The surface this binder covered was a mostly helical face of the target, a patch rich in leucines with histidines, a glutamine and acidic side chains around its rim. The target was a PilT protein domain protein from Sulfuricaulis sp., and the binder was a helical minibinder of 89 residues.

Here is the target: MRIFLDTNVLASGLMGHGLCHDLLDRILIEHTVLLGAPVYEELHRILTSKFRVPAELWHQLESGLRAFEHAPSVATPLDVPIPDPDDIPILACAVAAKADVFVTGDKALLDLCKVEDMPILSPRQLWQKLSGLGGG

And here is the starting binder: MKKKKRRKKLESYFKIIIFQFLASVKKIEKGEDKEKVFEEFKKNADKIFEEFKEEFFDDDEEDEYEYYKAEGLYEIKDFLKRYLKKRRR

Nothing was tested at the bench, so all the structures and binding effects you will hear about are predictions. Each variant was made from the best design up to that point, which I will call the parent, and every change was in the binder.

We begin in the binder's third helix with K86->A, where the lysine had rested against the target's I29 and E30. With this change, the predicted hold on the target tightened, and the variant became the parent. The alanine only grazed those residues, and binder R87 lost a hydrogen bond to the backbone of target L28. Fewer contacts do not explain a gain, but the lysine was apparently dispensable.

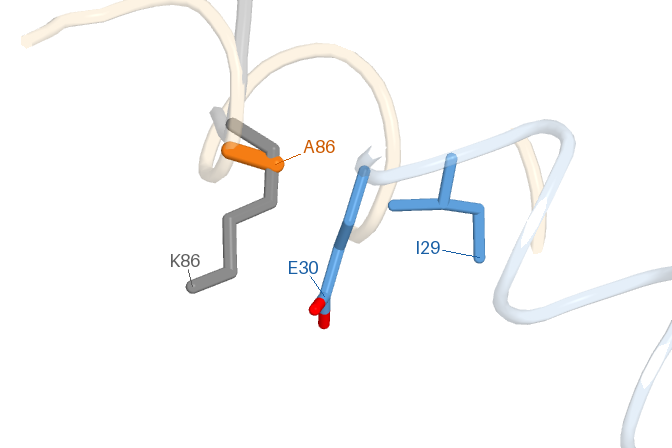
K86->A beside target I29 and E30, with the old side chain in gray, the new one in orange and target residues in blue. Only one of the repeated predictions is pictured each time, with dashes for its possible hydrogen bonds; the text counts only contacts that most of the models share.

K8->L/F19->S altered the first helix. K8 had touched target H17, while F19 sat among the target's L14, L24, L28, L61, L65 and F68. Predicted binding weakened sharply, and the model could not place the binder reliably. Swapping a large ring for a small hydroxyl side chain probably left that greasy pocket unfilled, though the change at position 8 may have contributed.

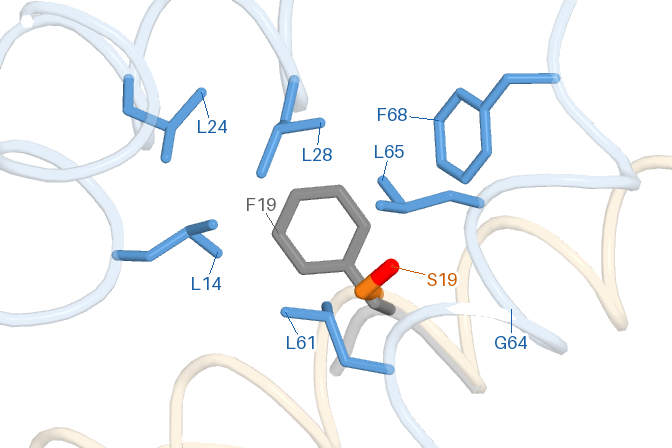
F19->S laid onto the parent's pose, among target L14, L24, L28, L61, L65 and F68.

In R82->Y/R87->F, two arginines became aromatic. R82 had leaned on target I29, and R87 had brushed L28, I29 and H31. For this variant, the computed strength of binding shrank greatly, leaving no trustworthy pose. Rigid rings may have fitted this edge poorly, but I cannot say which one mattered.

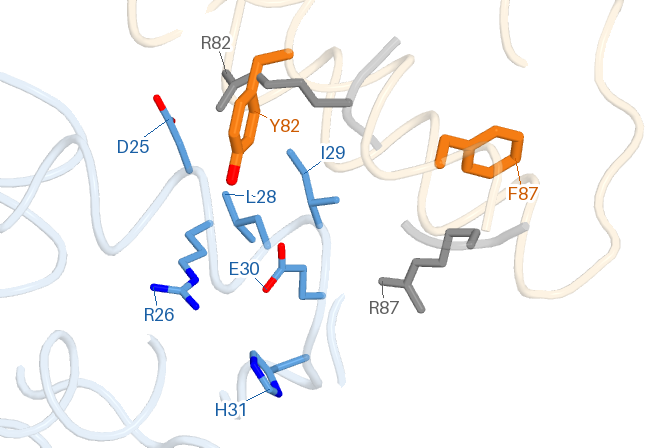
R82->Y/R87->F near target L28, I29, E30 and H31.

R82->A shortened that same arginine beside target I29. It yielded a binder predicted to grip about as firmly as the parent, which stayed in place. Alanine still reached I29, binder I16 picked up target Q60, and R87 regained its backbone hydrogen bond. The arginine's length and charge therefore seemed to add little.

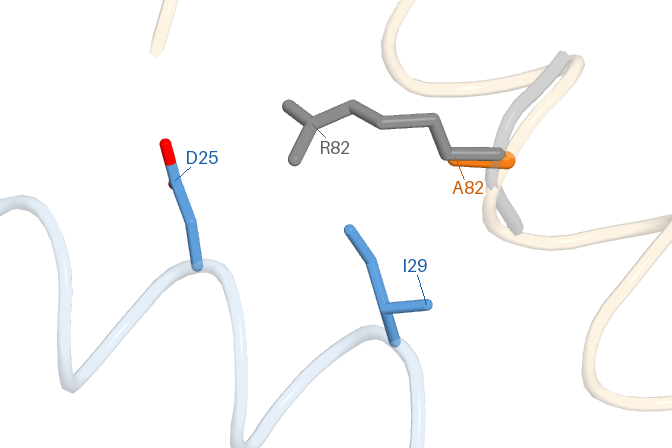
R82->A next to target D25 and I29.

Next came I16->L/F79->Y. I16 had nestled against target M15, L57 and L61, and F79 lay over D25, L28 and I29. The modelled hold loosened, and the binder's position became uncertain. Both changes look conservative, yet moving a branch or adding a hydroxyl could be enough to upset a snug fit.

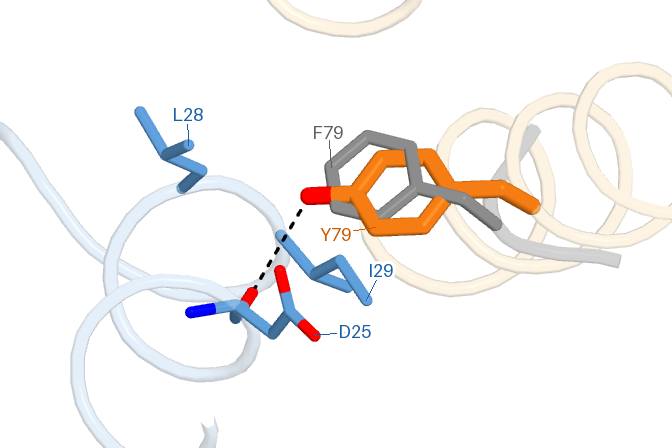
F79->Y over target D25, L28 and I29.

A23->I/R82->Q replaced an alanine facing target G64 along with the arginine on I29. Predicted binding weakened, with no dependable pose to inspect. Alanine against glycine lets two helices approach closely, so I suspect isoleucine crowded them, although the glutamine was never tried alone.

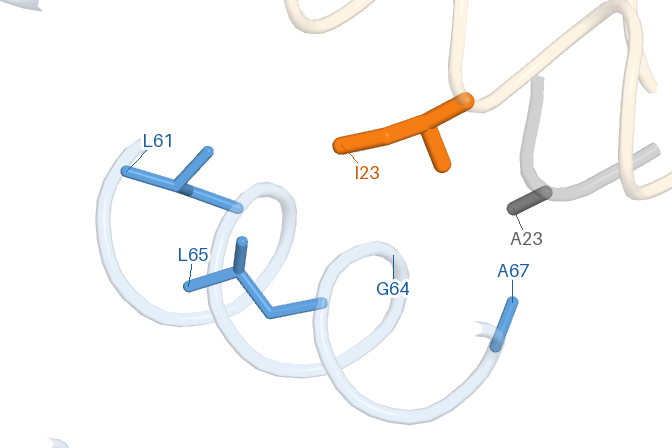
A23->I facing target L61, G64, L65 and A67.

Now consider K15->M/V25->F. K15 had lain along target L14, H21 and L24, with a hydrogen bond to H21 and a salt bridge to D25, while binder V25 had no lasting target contact. The expected strength of binding shrank, and no clear pose emerged. Methionine cannot supply the lysine's charge, which offers one explanation, but the new phenylalanine might also have disturbed the binder's own packing.

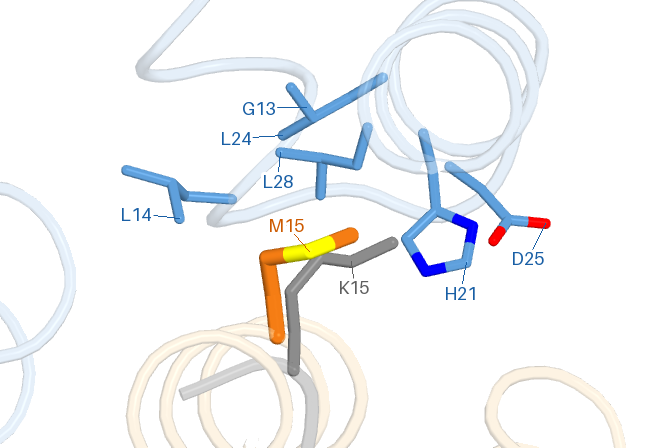
K15->M near target L14, H21, L24 and D25.

In Q20->R/E66->K, the glutamine had hydrogen-bonded to target S63 and the backbone of Q60, and E66 had made no persistent contact. The pair yielded a binder computed to grip more firmly, and it took over as parent. R20 kept the bond to S63 and lay against Q60 and G64, while K66 stayed off the target. The arginine's packing may have helped, as might the extra positive charge near a partly acidic surface.

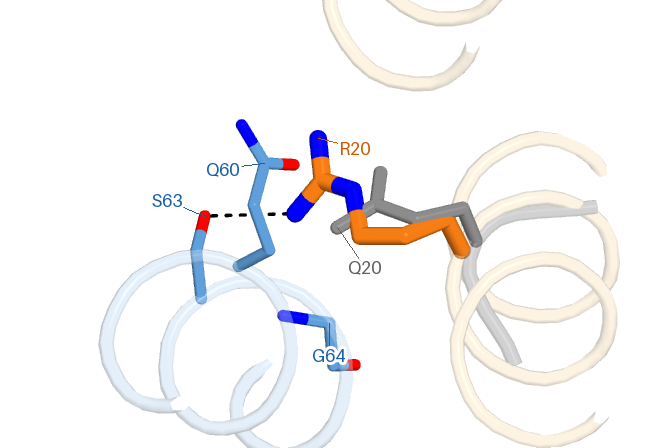
Q20->R beside target Q60, S63 and G64.

K8->R/E11->R involved two residues touching target H17, with E11 also hydrogen-bonded to it. The predicted hold was essentially unchanged, so the parent was retained. R8 now bonded to H17, while R11 merely skimmed H17 and H21. One hydrogen bond seems to have been traded for another.

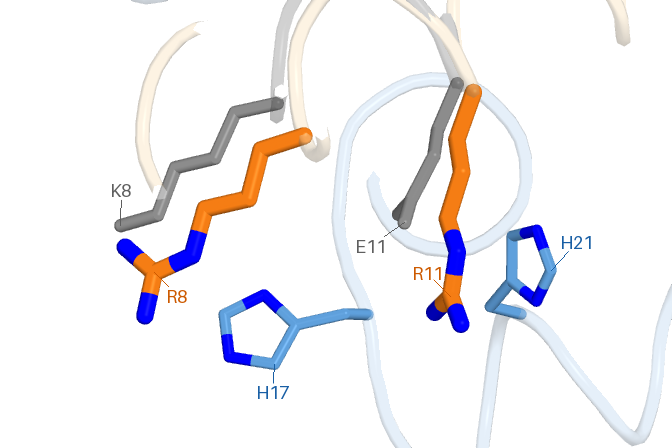
K8->R/E11->R near target H17 and H21.

Y13->H/F79->L took smaller side chains to two sites, where Y13 had covered target L57 and F79 had covered D25, L28 and I29. Modelled binding weakened severely, and the placement was unreliable. Either change could have removed useful hydrophobic cover.

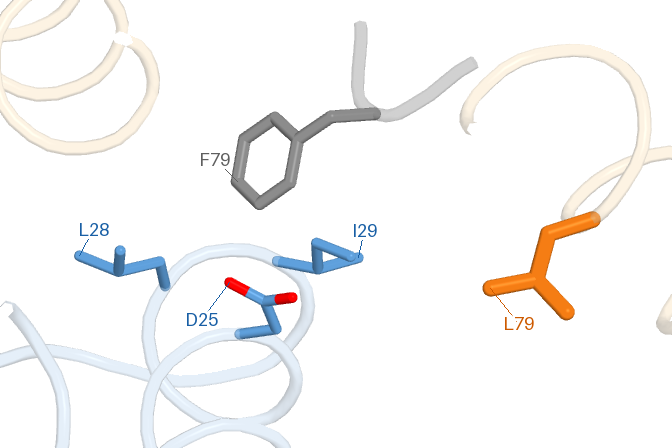
F79->L laid onto the parent's pose, by target D25, L28 and I29.

K15->E/I48->V reversed the charge of the lysine bonded to target H21 and D25, and trimmed a second-helix isoleucine lying on L57 and Q60. The predicted strength of binding shrank drastically, with no convincing pose. Glutamate would be expected to repel D25, and valine may have cost some packing as well.

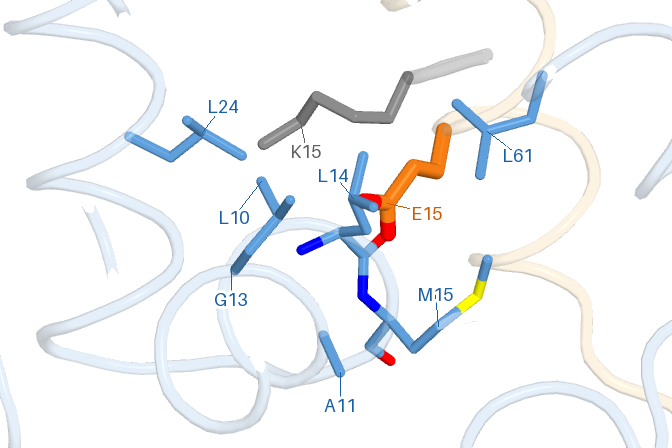
K15->E laid onto the parent's pose, with target L14, M15, L24 and L61 among the residues drawn.

K26->E/F79->Y changed a lysine resting on target A67 and F68, and again added a hydroxyl to the ring over D25, L28 and I29. This yielded a binder predicted to grip far less firmly, in no well-defined position. Tyrosine at 79 had now appeared in two weaker variants, which made it a suspect, though it always had company.

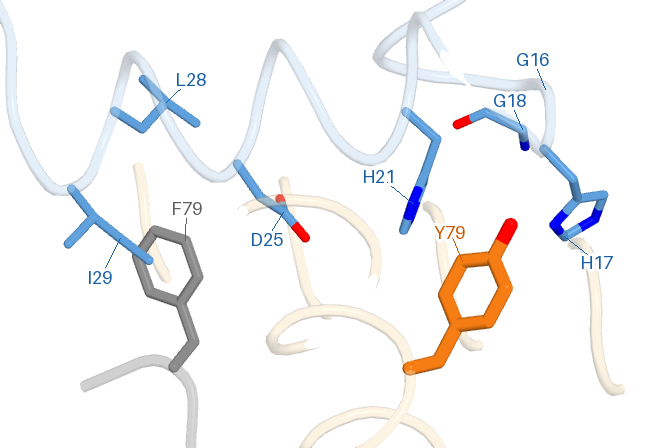
F79->Y laid onto the parent's pose, near target H21, D25, L28 and I29.

K15->M/R82->K returned to the lysine bridging to target D25 and the arginine on I29. The computed hold loosened, and the parent stood. The binder adopted a different pose, with M15 against target G64, L65 and F68, and K82 against L57. Since position 82 had tolerated even alanine, the likelier cause was losing K15, whose polar contacts may have kept the helix aligned.

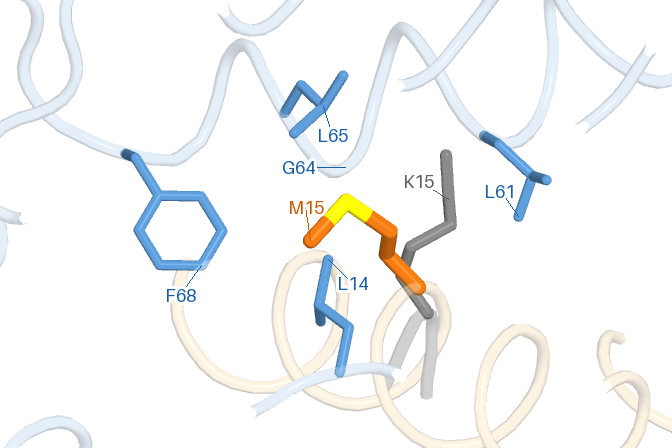
K15->M with the old binder laid onto the new pose, near target G64, L65 and F68.

K47->H/E51->I took us to the second helix, where K47 had only glanced off target E56 and Q60, and E51 off P54 and E56. Predicted binding improved, and both changes were carried forward. H47 packed against E56 and hydrogen-bonded to Q60, I51 settled onto P54 and E56, and binder R20 added packing against S63. A loose edge had apparently filled in, and removing an acid near E56 may have helped too.

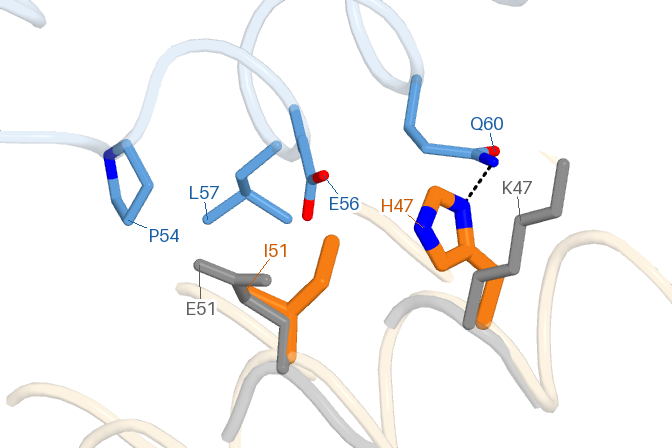
K47->H/E51->I beside target P54, E56, L57 and Q60.

K8->D/E54->R reversed two charges, at the lysine on target H17 and at a glutamate with no regular target contact. The modelled strength of binding grew, giving a new parent. D8 stayed against H17, and R54 formed a salt bridge with target E56. Binder S12 and K15 gained backbone hydrogen bonds to L14 and H21, and K15 reached L24, while K9 lost its bond to the backbone of target F51. The new charge pair is an appealing explanation, but its share was not isolated.

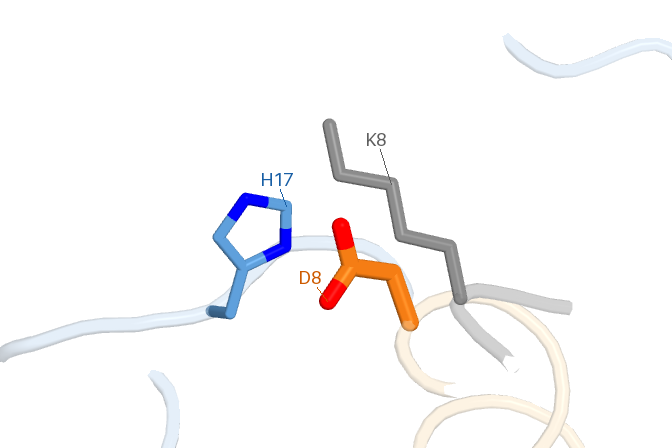
K8->D next to target H17.

In I18->K/L22->V, the isoleucine had scarcely reached target L28, and the leucine had packed against L28 and F68. The result was a binder expected to grip more firmly, and it became the parent. K18 joined K15 in a salt bridge to target D25, while V22 kept only F68. Binder K9 recovered its bond to F51, K15 packed against D25, and R20 gained a hydrogen bond to Q60. A second positive charge at D25 plausibly outweighed the lost packing.

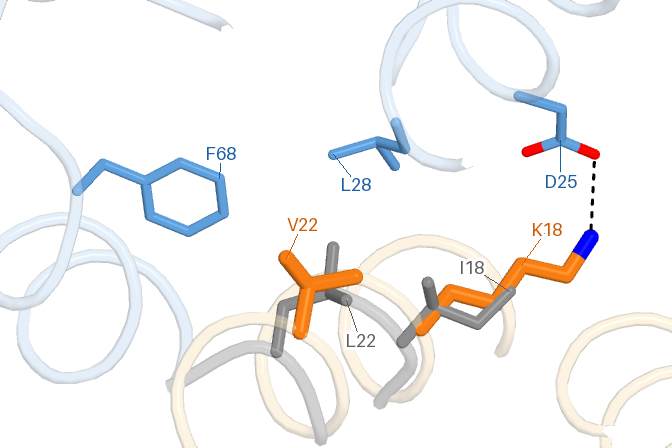
I18->K/L22->V near target D25, L28 and F68.

S12->R/R20->E changed a serine hydrogen-bonded to the backbone of target L14 and M15, and the arginine bonded to Q60 and S63. The predicted hold loosened greatly, and the variant was set aside. R12 kept the M15 bond and reached F51 but lost L14, while E20 hardly met Q60, L61 and G64. Binder I16 gained M15, but K9 lost its F51 bond and K15 its packing on L24 and D25. Polar contacts had frayed along the helix, and either change could have been responsible.

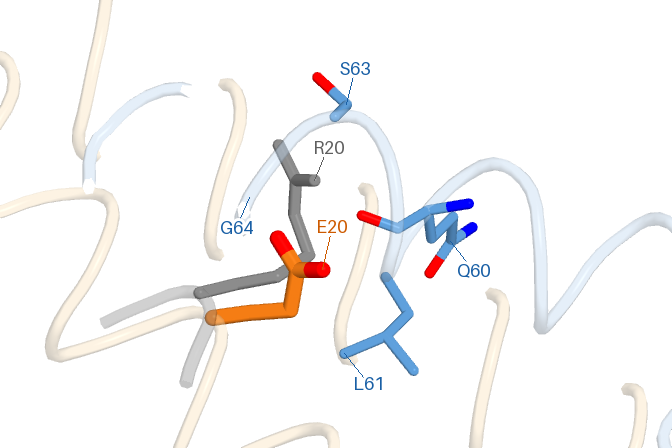
R20->E beside target Q60, L61, S63 and G64.

The best design overall was therefore the one completed by I18->K/L22->V, carrying K8->D/I18->K/Q20->R/L22->V/K47->H/E51->I/E54->R/E66->K/K86->A. It was predicted to bind far better than the starting binder, and its interface was modelled with confidence.

Here is its sequence: MKKKKRRDKLESYFKIIKFRFVASVKKIEKGEDKEKVFEEFKKNADHIFEIFKREFFDDDEEDEYKYYKAEGLYEIKDFLKRYLKARRR

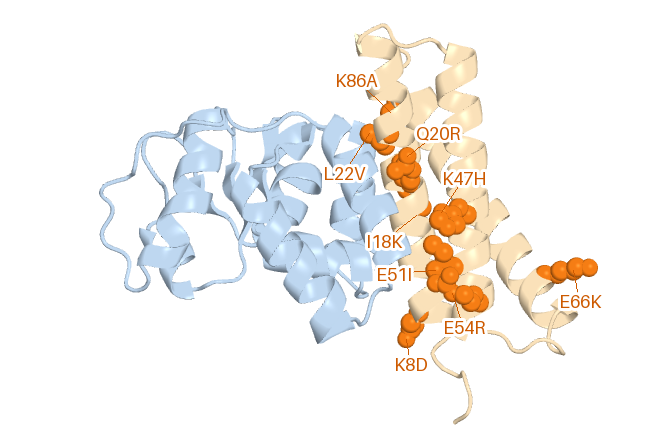
The final complex, with the target in pale blue, the binder in pale orange and side chains that differ from the start as orange spheres.

So what did this target want? Remembering that most changes came in pairs, the predictions favored a hydrophobic centre, with binder F19 in the leucine-lined pocket, Y13, I16 and I48 around target L57, and F79 over L28 and I29. They favored small residues at binder positions 12 and 23, where the chains came close.

Around that centre, they favored positive charges facing the target's acids, with K15 and K18 at D25 and R54 at E56. Binder R20 and H47 supplied hydrogen bonds to target Q60, and I51 covered P54. Positions 8 and 82 accepted quite different side chains, and alanine sufficed at 86.

What the predictions argued against was shrinking the central hydrophobic residues, replacing F79 even conservatively, adding bulk at 12 or 23, taking the positive charge from 15, and putting glutamate at 20 or 26.